An aspartate on a strand of bacterial acylphosphatase was the most distinctive residue of this site, with much of a nanobody's CDR2 loop gathered around it. All structures and binding effects described here were computed, not measured in a laboratory.

Target sequence: MTKTVRVRVTGKVQGVGFRAWTAKEAKARRLSGWVRNRRDGTVEAILSGDGPMVDAMLDLLRHGPSGRGVDDVEAQEWTGAVPDGFLVTETA

Starting nanobody: QVQLQESGGGLVQAGGSLRLSCAASGNISGLKRRGWYRQAPGKEREFVAAISRIGGTNYADSVKGRFTISRDNAKNTVYLQMNSLKPEDTAVYYCASGLEAYWGQGTQVTVSS

Predicted complex (target, then binder):
């Protein structure tokens, strides 16, 4: 079943390669969506794809690329647009 | 279900201070990031400050050095200490949590010149 979530990652997550790492790991799991920095200091993402792969990606986000610096990962169902492929988008 | 209630707004002269509170009640065990936002008349709502479950803070550039966010987990309350207030800080201040699924009703802050 396809699962689509909006995700917010809180912590020391900007300026540390978090978005590039997220896109790499999402593509490896055949997920569609995007990732971006937010001006509130968080990283926001849309993750869409196979339910177990989305769940695995959420678990990865709790650790981040280094296993440190992530305070929280919050997710909720997303019913909006999802692009083809997985994109790193501009800061908003 | 979560309820957020702001308090502490009011009228203050430029250069003055106010302390806002946001008490959370209901099924609050899943709340993590707690944030303050504001909306001035005719403008979009903007981010002010946020605090993570473990105490990490972030601030909008316009308030850095003047505003301080803190939390008291025993009281399920977050605070926004606002110092050196300017007329451009005039807005309705909202607290939010749960990926902005939950918002307070807002408290008016008015800074007179």

Numbering runs sequentially along each chain, not by an antibody scheme. The aspartate was the target's D71, met by the binder's S52, R53 and I54. In CDR1, the binder's R33 formed a salt bridge with D40 in a target loop. In CDR3, L99 lay against the target's strands, and E100 paired with its R6 and R8. Each variant was compared with the parent sequence, meaning the best design up to that point.

## Variant 1: positions 52 and 56

The variant with S to N at position 52 and G to R at position 56 gained predicted affinity. In CDR2, S52 had hydrogen-bonded to the target's D71, and N52 bonded to T10 as well. G56 had only grazed D71, whereas R56 formed a salt bridge with it and lay against the target's G11 and K12, despite the latter's like charge. The binder's K32 also gained a salt bridge to the target's D72. Added charge pairing plausibly helped, and both mutations entered the parent sequence.

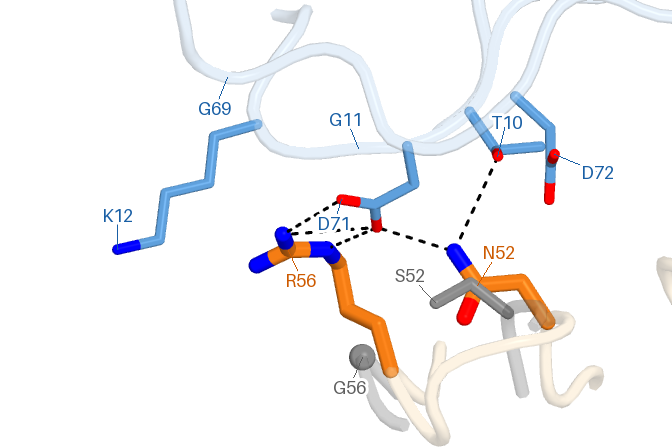
S to N at 52 and G to R at 56 near the target's T10, G11, K12 and D71, with old side chains gray, new ones orange and target residues blue. Dashes in these pictures mark polar contacts in a single prediction; only those that persist from model to model count as bonds in the text.

## Variant 2: positions 56 and 99

After R to S at position 56 and L to F at position 99, the binder was predicted to bind far more loosely. No reliable bound arrangement emerged. Serine could not reproduce the salt bridge to the target's D71, and a rigid ring may have fitted poorly where leucine had rested on its R8 and E74 to Q76.

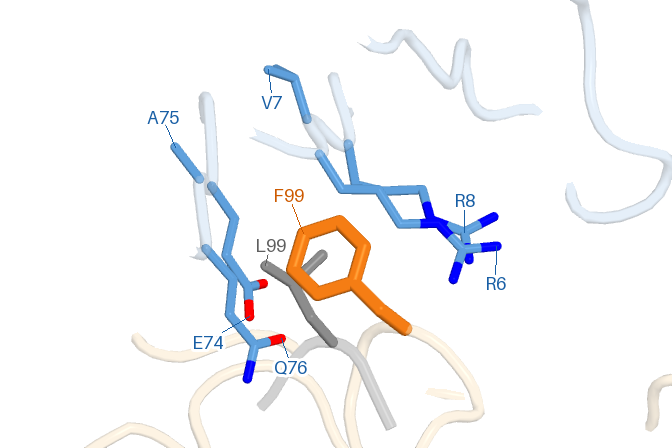
L to F at 99, with the target's R6 to R8 and E74 to Q76.

## Variant 3: positions 52 and 98

N to T at position 52 with G to N at position 98 was computed to be unfavorable. T52 kept the hydrogen bond to the target's D71 but lost the one to T10, and the binder's K32 lost its salt bridge to D72. In CDR3, position 98 merely traded a faint touch on the target's Q76 for one on E74. The lost polar contacts may explain the decline.

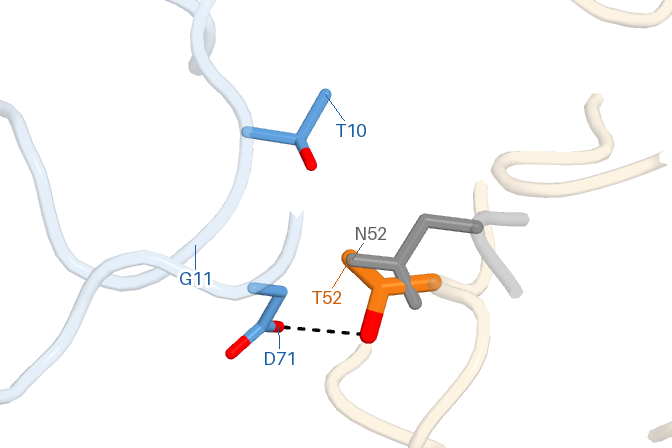
N to T at 52, with the target's T10, G11 and D71.

## Variant 4: positions 54 and 99

The thing to know about I to L at position 54 with L to M at position 99 is that the pair strengthened the predicted interaction. L54 rested on the target's D71 as isoleucine had. M99 kept leucine's packing and its backbone hydrogen bond to the target's R6, and added packing against R6 and V7. A long, flexible side chain probably followed the strand surface better, though its effect was not isolated. The binder's R33 also gained a hydrogen bond to the backbone of the target's D40. Both mutations were carried into the parent sequence.

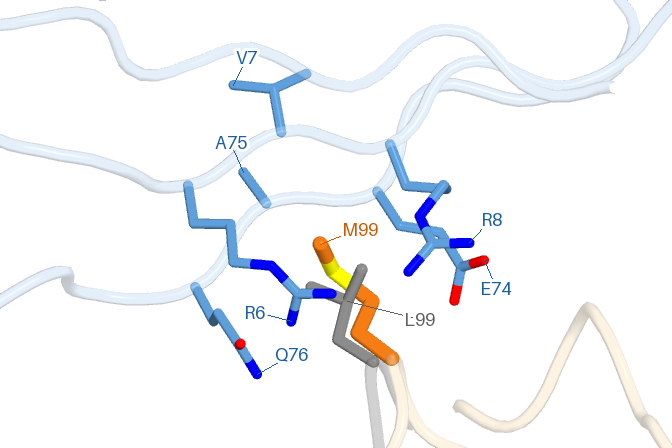
L to M at 99, with the target's R6 to R8 and E74 to Q76.

## Variant 5: positions 33 and 56

For R to T at position 33 with R to L at position 56, the predicted change in binding was a large decrease. The model found no dependable placement for the binder. The two arginines had paired with the target's D40 and D71, respectively, and neither replacement offered a positive charge.

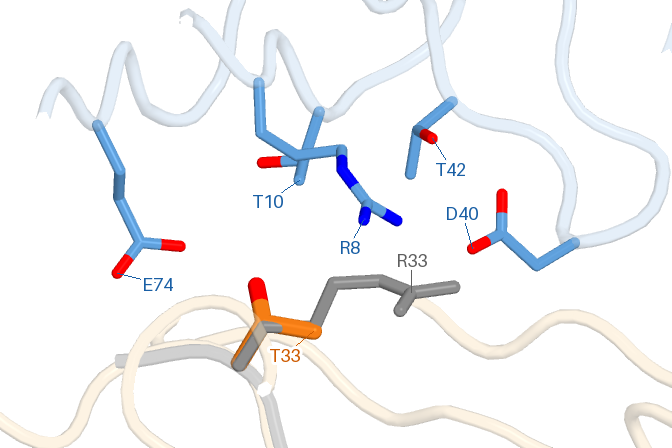
R to T at 33, overlaid on the parent's pose, with the target's R8, T10, D40 and T42.

## Variant 6: positions 33 and 53

The variant with R to V at position 33 and R to Y at position 53 lost much of its predicted affinity. V33 only brushed the target's T10, leaving D40 without its salt bridge. In CDR2, Y53 retained the hydrogen bond to the target's D71 backbone but could not replace arginine's charge pairing with D72. The binder's M99 also slipped off the target's V7 and A75, suggesting a wider disturbance.

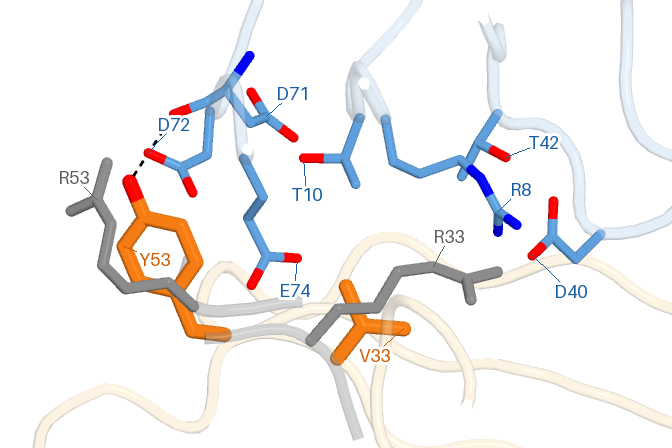
R to V at 33 and R to Y at 53, with the target's T10, D40, D71 and D72.

## Variant 7: positions 99 and 100

After M to Y at position 99 and E to Y at position 100, the binder was expected to bind far more weakly. No convincing complex was obtained. The mutations removed both methionine's close fit on the strands and glutamate's salt bridges to the target's R6 and R8. Neutral, bulky rings were probably poor substitutes.

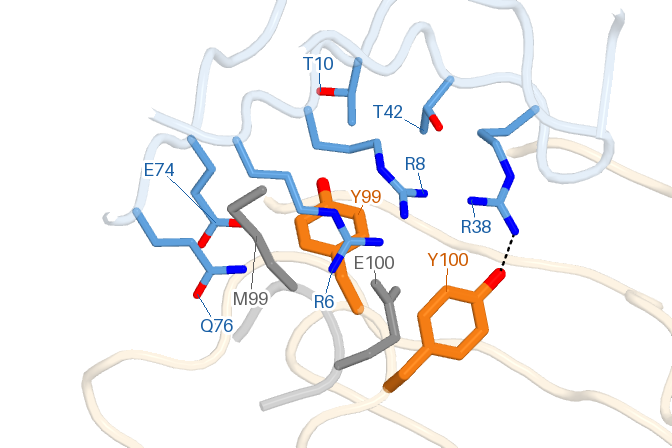
M to Y at 99 and E to Y at 100, with the target's R6, R8, E74 and Q76.

## Variant 8: positions 33 and 98

R to S at position 33 with G to N at position 98 was strongly unfavorable in the prediction. S33 lost arginine's hold on the target's D40 and T42, and both new residues only skimmed E74. Serine was presumably too short to reach the loop, although N98 had also appeared in an earlier weakened variant and may have contributed.

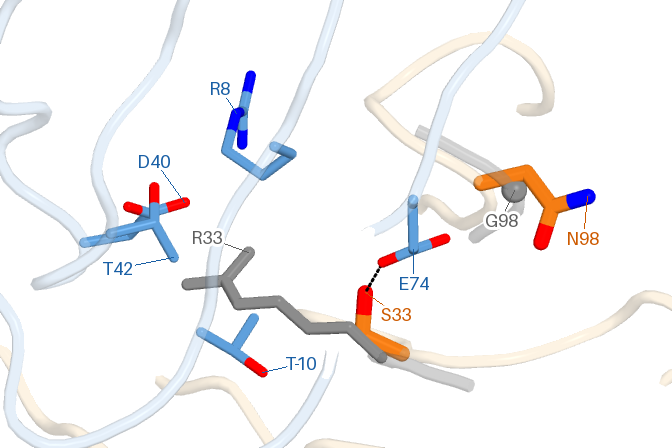
R to S at 33 and G to N at 98, with the target's D40, T42 and E74.

## Variant 9: positions 56 and 100

R to L at position 56 with E to M at position 100 greatly weakened the modelled interaction. The binder had no well-defined position on the target. Hydrophobic side chains had replaced the charged partners of the target's D71, R6 and R8. Covering charged groups without pairing them is generally costly, because they give up water with little in return.

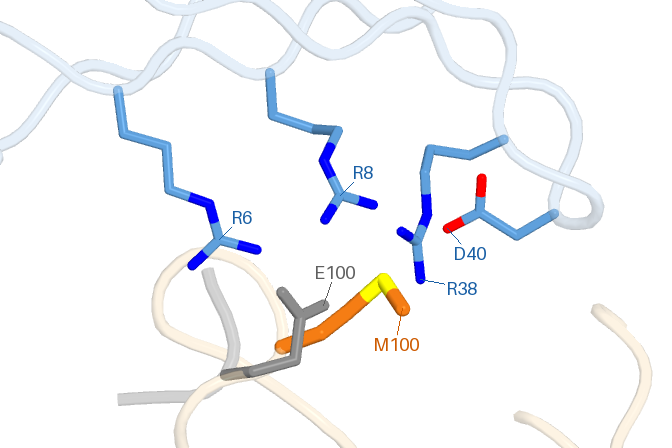
E to M at 100, with the target's R6, R8, R38 and D40.

## Variant 10: positions 30 and 99

With G to S at position 30 and M to V at position 99, computed binding fell sharply. Position 30, in CDR1, made no lasting target contact before or after. V99 kept its backbone hydrogen bond to the target's R6 but no longer reached V7 or A75. The shorter, branched side chain is a plausible cause, but losing glycine could also have altered CDR1's shape.

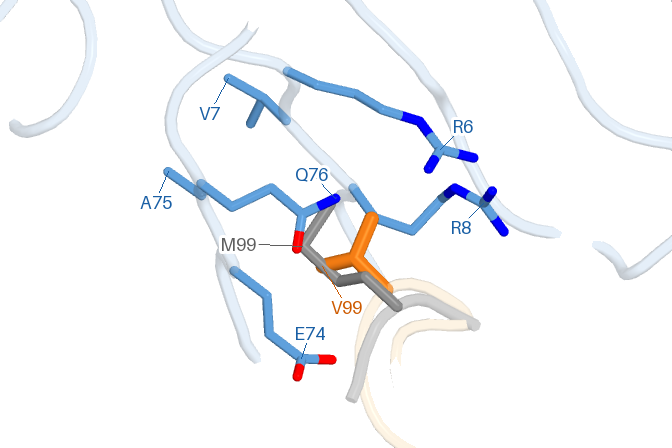
M to V at 99, with the target's R6 to R8 and E74 to Q76.

## Variant 11: positions 52 and 99

The variant with N to Y at position 52 and M to Q at position 99 suffered a large loss of predicted affinity. Y52 gave up the hydrogen bond to the target's D71 and reached instead to T10, T42 and the D40 backbone. The binder's R33 lost its packing and backbone hydrogen bond in that region, perhaps crowded by the ring. Q99 added a hydrogen bond to the target's R6 backbone but left V7 and A75. New hydrogen bonds apparently did not repay these losses.

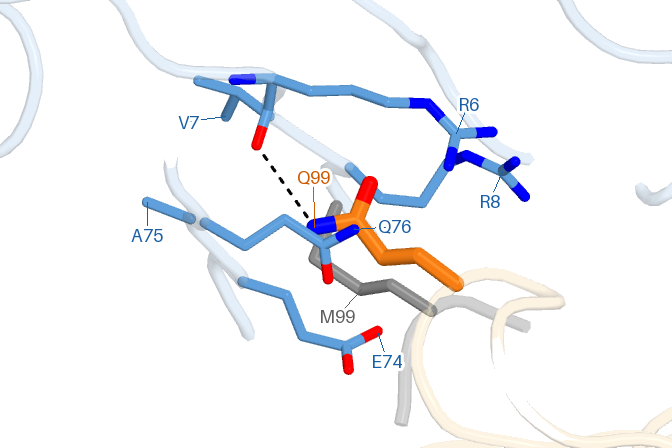
M to Q at 99, with the target's R6 to R8 and E74 to Q76.

## Variant 12: positions 33 and 58

After R to Y at position 33 and N to S at position 58, the binder was predicted to bind more loosely. Y33 packed against the target's T10, D40 and T42 and hydrogen-bonded to D40, but could form no salt bridge. In CDR2, S58 exchanged asparagine's packing on D40 for a hydrogen bond to its backbone. Neutral contacts seemed only partly to replace the charge pair.

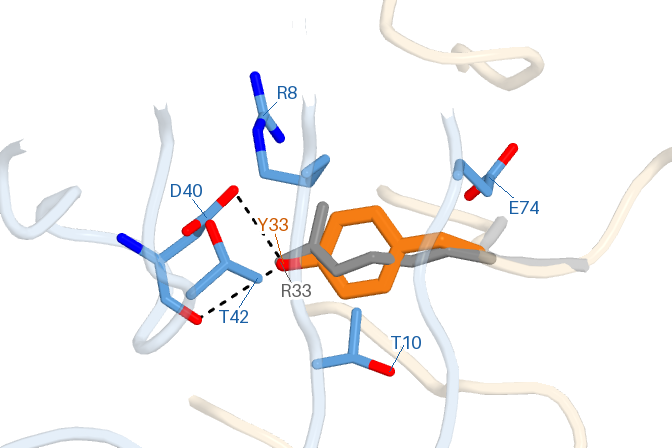
R to Y at 33, with the target's T10, D40 and T42.

## Variant 13: positions 33 and 98

R to K at position 33 with G to K at position 98 was modelled as unfavorable. K33 preserved the salt bridge to the target's D40 but lost the packing on it and the hydrogen bond to its backbone. K98 made only glancing contact with the target's E74 and Q76. Arginine's broad guanidinium group may therefore have offered more than charge alone.

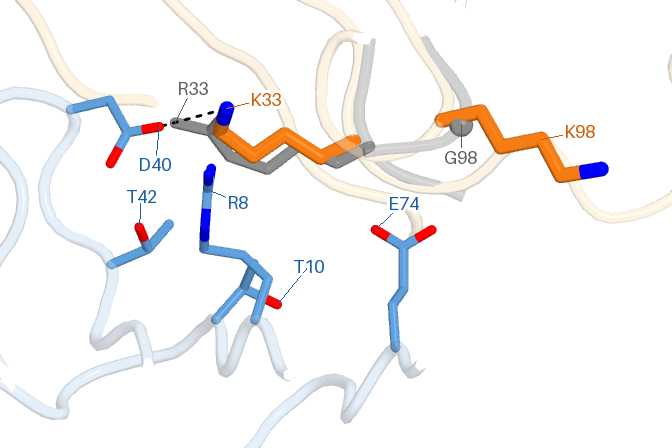
R to K at 33 and G to K at 98, with the target's D40, T42 and E74.

## Variant 14: positions 56 and 98

Making R to K at position 56 and G to D at position 98 severely weakened the predicted interaction. No trustworthy pose remained to explain why. Lysine kept the charge but may have missed arginine's fit against the target's G11 and D71. Alternatively, D98 may have strained CDR3 or been repelled by the target's E74.

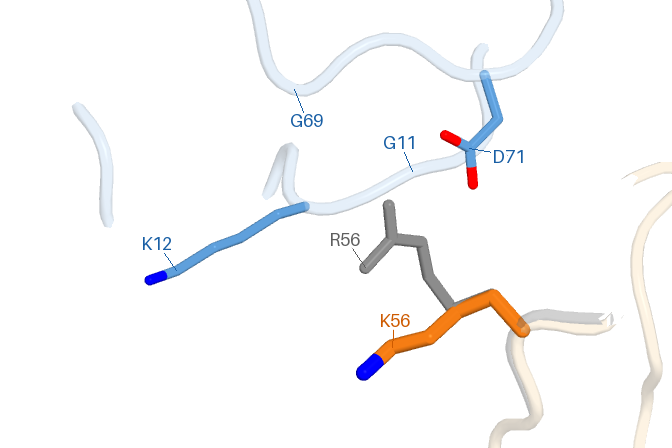
R to K at 56, overlaid on the parent's pose, with the target's G11, K12, G69 and D71.

## Variant 15: positions 33 and 54

For R to L at position 33 with L to M at position 54, the computed change in binding was a decrease. L33 leaned on the target's T10 and abandoned D40 and T42. M54 still rested on the target's D71, though the binder's R53 lost its hydrogen bond to that residue's backbone. Across the variants at position 33, those with larger side chains suffered less than those with S, T or V, hinting that bulk helped, although the accompanying mutations differed.

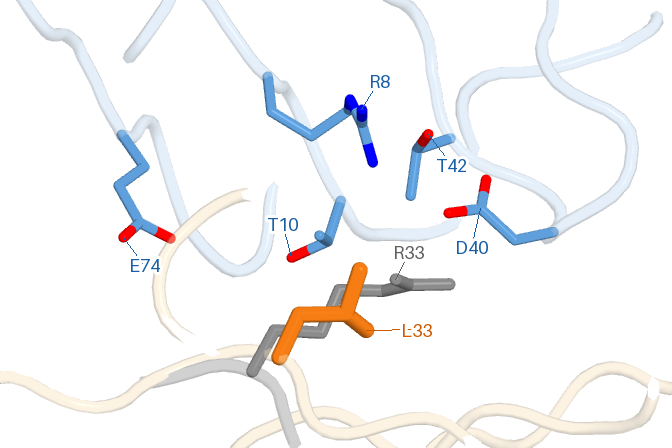
R to L at 33, with the target's T10, D40 and T42.

## Variant 16: positions 53 and 58

The variant with R to K at position 53 and N to L at position 58 had far lower predicted affinity. K53 kept the salt bridge to the target's D72 but lost the hydrogen bond to the D71 backbone. Position 58 shifted from the target's D40 to G41. These modest contact changes did not fully explain so large a drop.

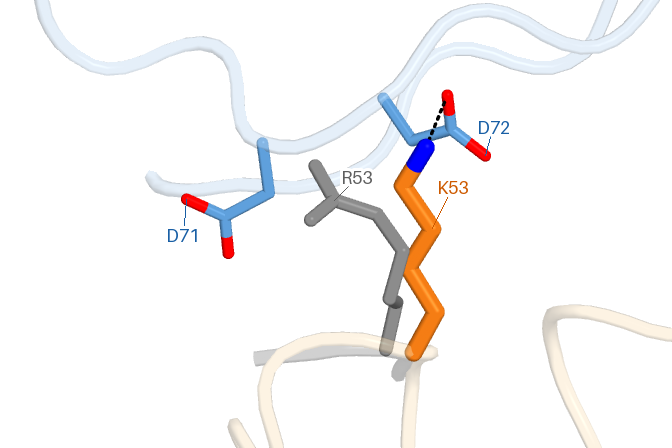
R to K at 53, with the target's D71 and D72.

## Variant 17: positions 54 and 58

After L to K at position 54 and N to F at position 58, the binder was expected to bind less tightly. K54 packed on the target's D71 as leucine had, without forming a salt bridge. F58 spread from the target's D40 onto G41, while the binder's R33 lost its hydrogen bond to the D40 backbone. The ring may have disturbed that polar contact.

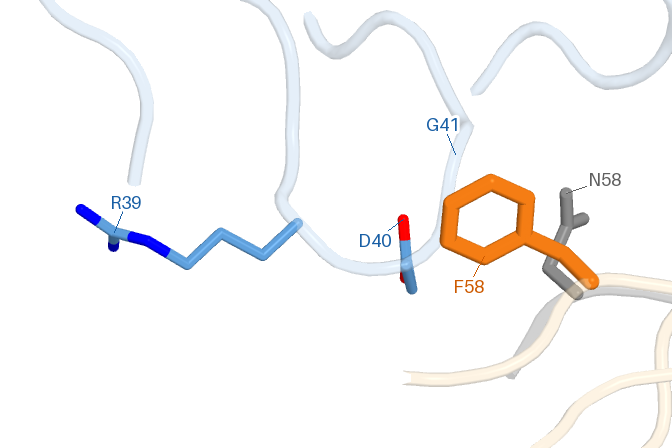
N to F at 58, with the target's R39, D40 and G41.

## Variant 18: positions 53 and 99

R to K at position 53 with M to Y at position 99 was predicted to be highly unfavorable. K53 again paired with the target's D72 but missed the D71 backbone. Y99 lay on the target's R8, T10 and E74, losing the backbone hydrogen bond to R6 and the packing on R6, V7, A75 and Q76. The binder's E100 also lost its salt bridge to R6, suggesting that the ring had displaced CDR3.

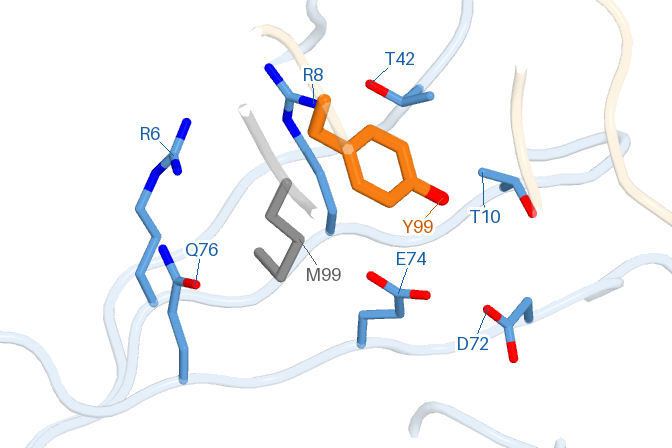
M to Y at 99, with the target's R6, R8, T10, E74 and Q76.

## What the target wanted

The best design was variant 4, which carried N52, L54, R56 and M99. It was predicted to bind far better than the starting nanobody, with a confidently modelled interface.

Final sequence: QVQLQESGGGLVQAGGSLRLSCAASGNISGLKRRGWYRQAPGKEREFVAAINRLGRTNYADSVKGRFTISRDNAKNTVYLQMNSLKPEDTAVYYCASGMEAYWGQGTQVTVSS

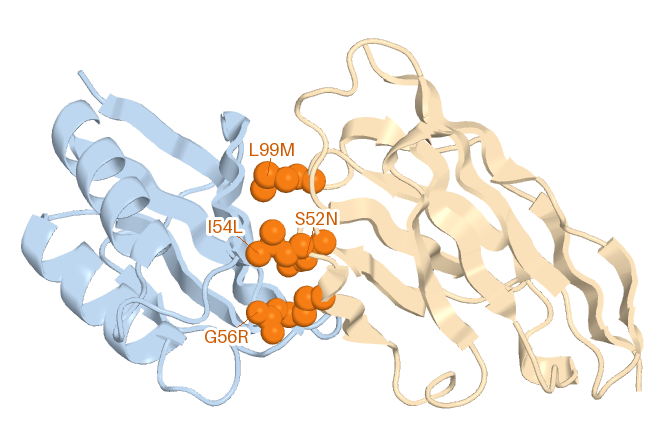
The whole final complex, with the target pale blue, the binder pale orange and side chains that differ from the start as orange spheres.

Because mutations always came in pairs, individual preferences remained inferences. The predictions favored binder arginines at 33, 53 and 56, facing the target's D40, D72 and D71, respectively, with K32 also pairing with D72. They favored a compact hydrogen-bonding asparagine at 52, leucine at 54 against D71, and asparagine at 58 against D40. In CDR3, they favored flexible methionine at 99 across the target's strands and glutamate at 100 opposite its R6 and R8.

The predictions argued against neutralizing the charged positions or treating lysine as equivalent to arginine. Variants with small residues at 33, rings at 52 or 99, valine or glutamine at 99, or anything tried in place of glycine at 98 also fared worse. Overall, the modelled site preferred long, oppositely charged partners for its exposed charges, with flexible nonpolar packing along its strands.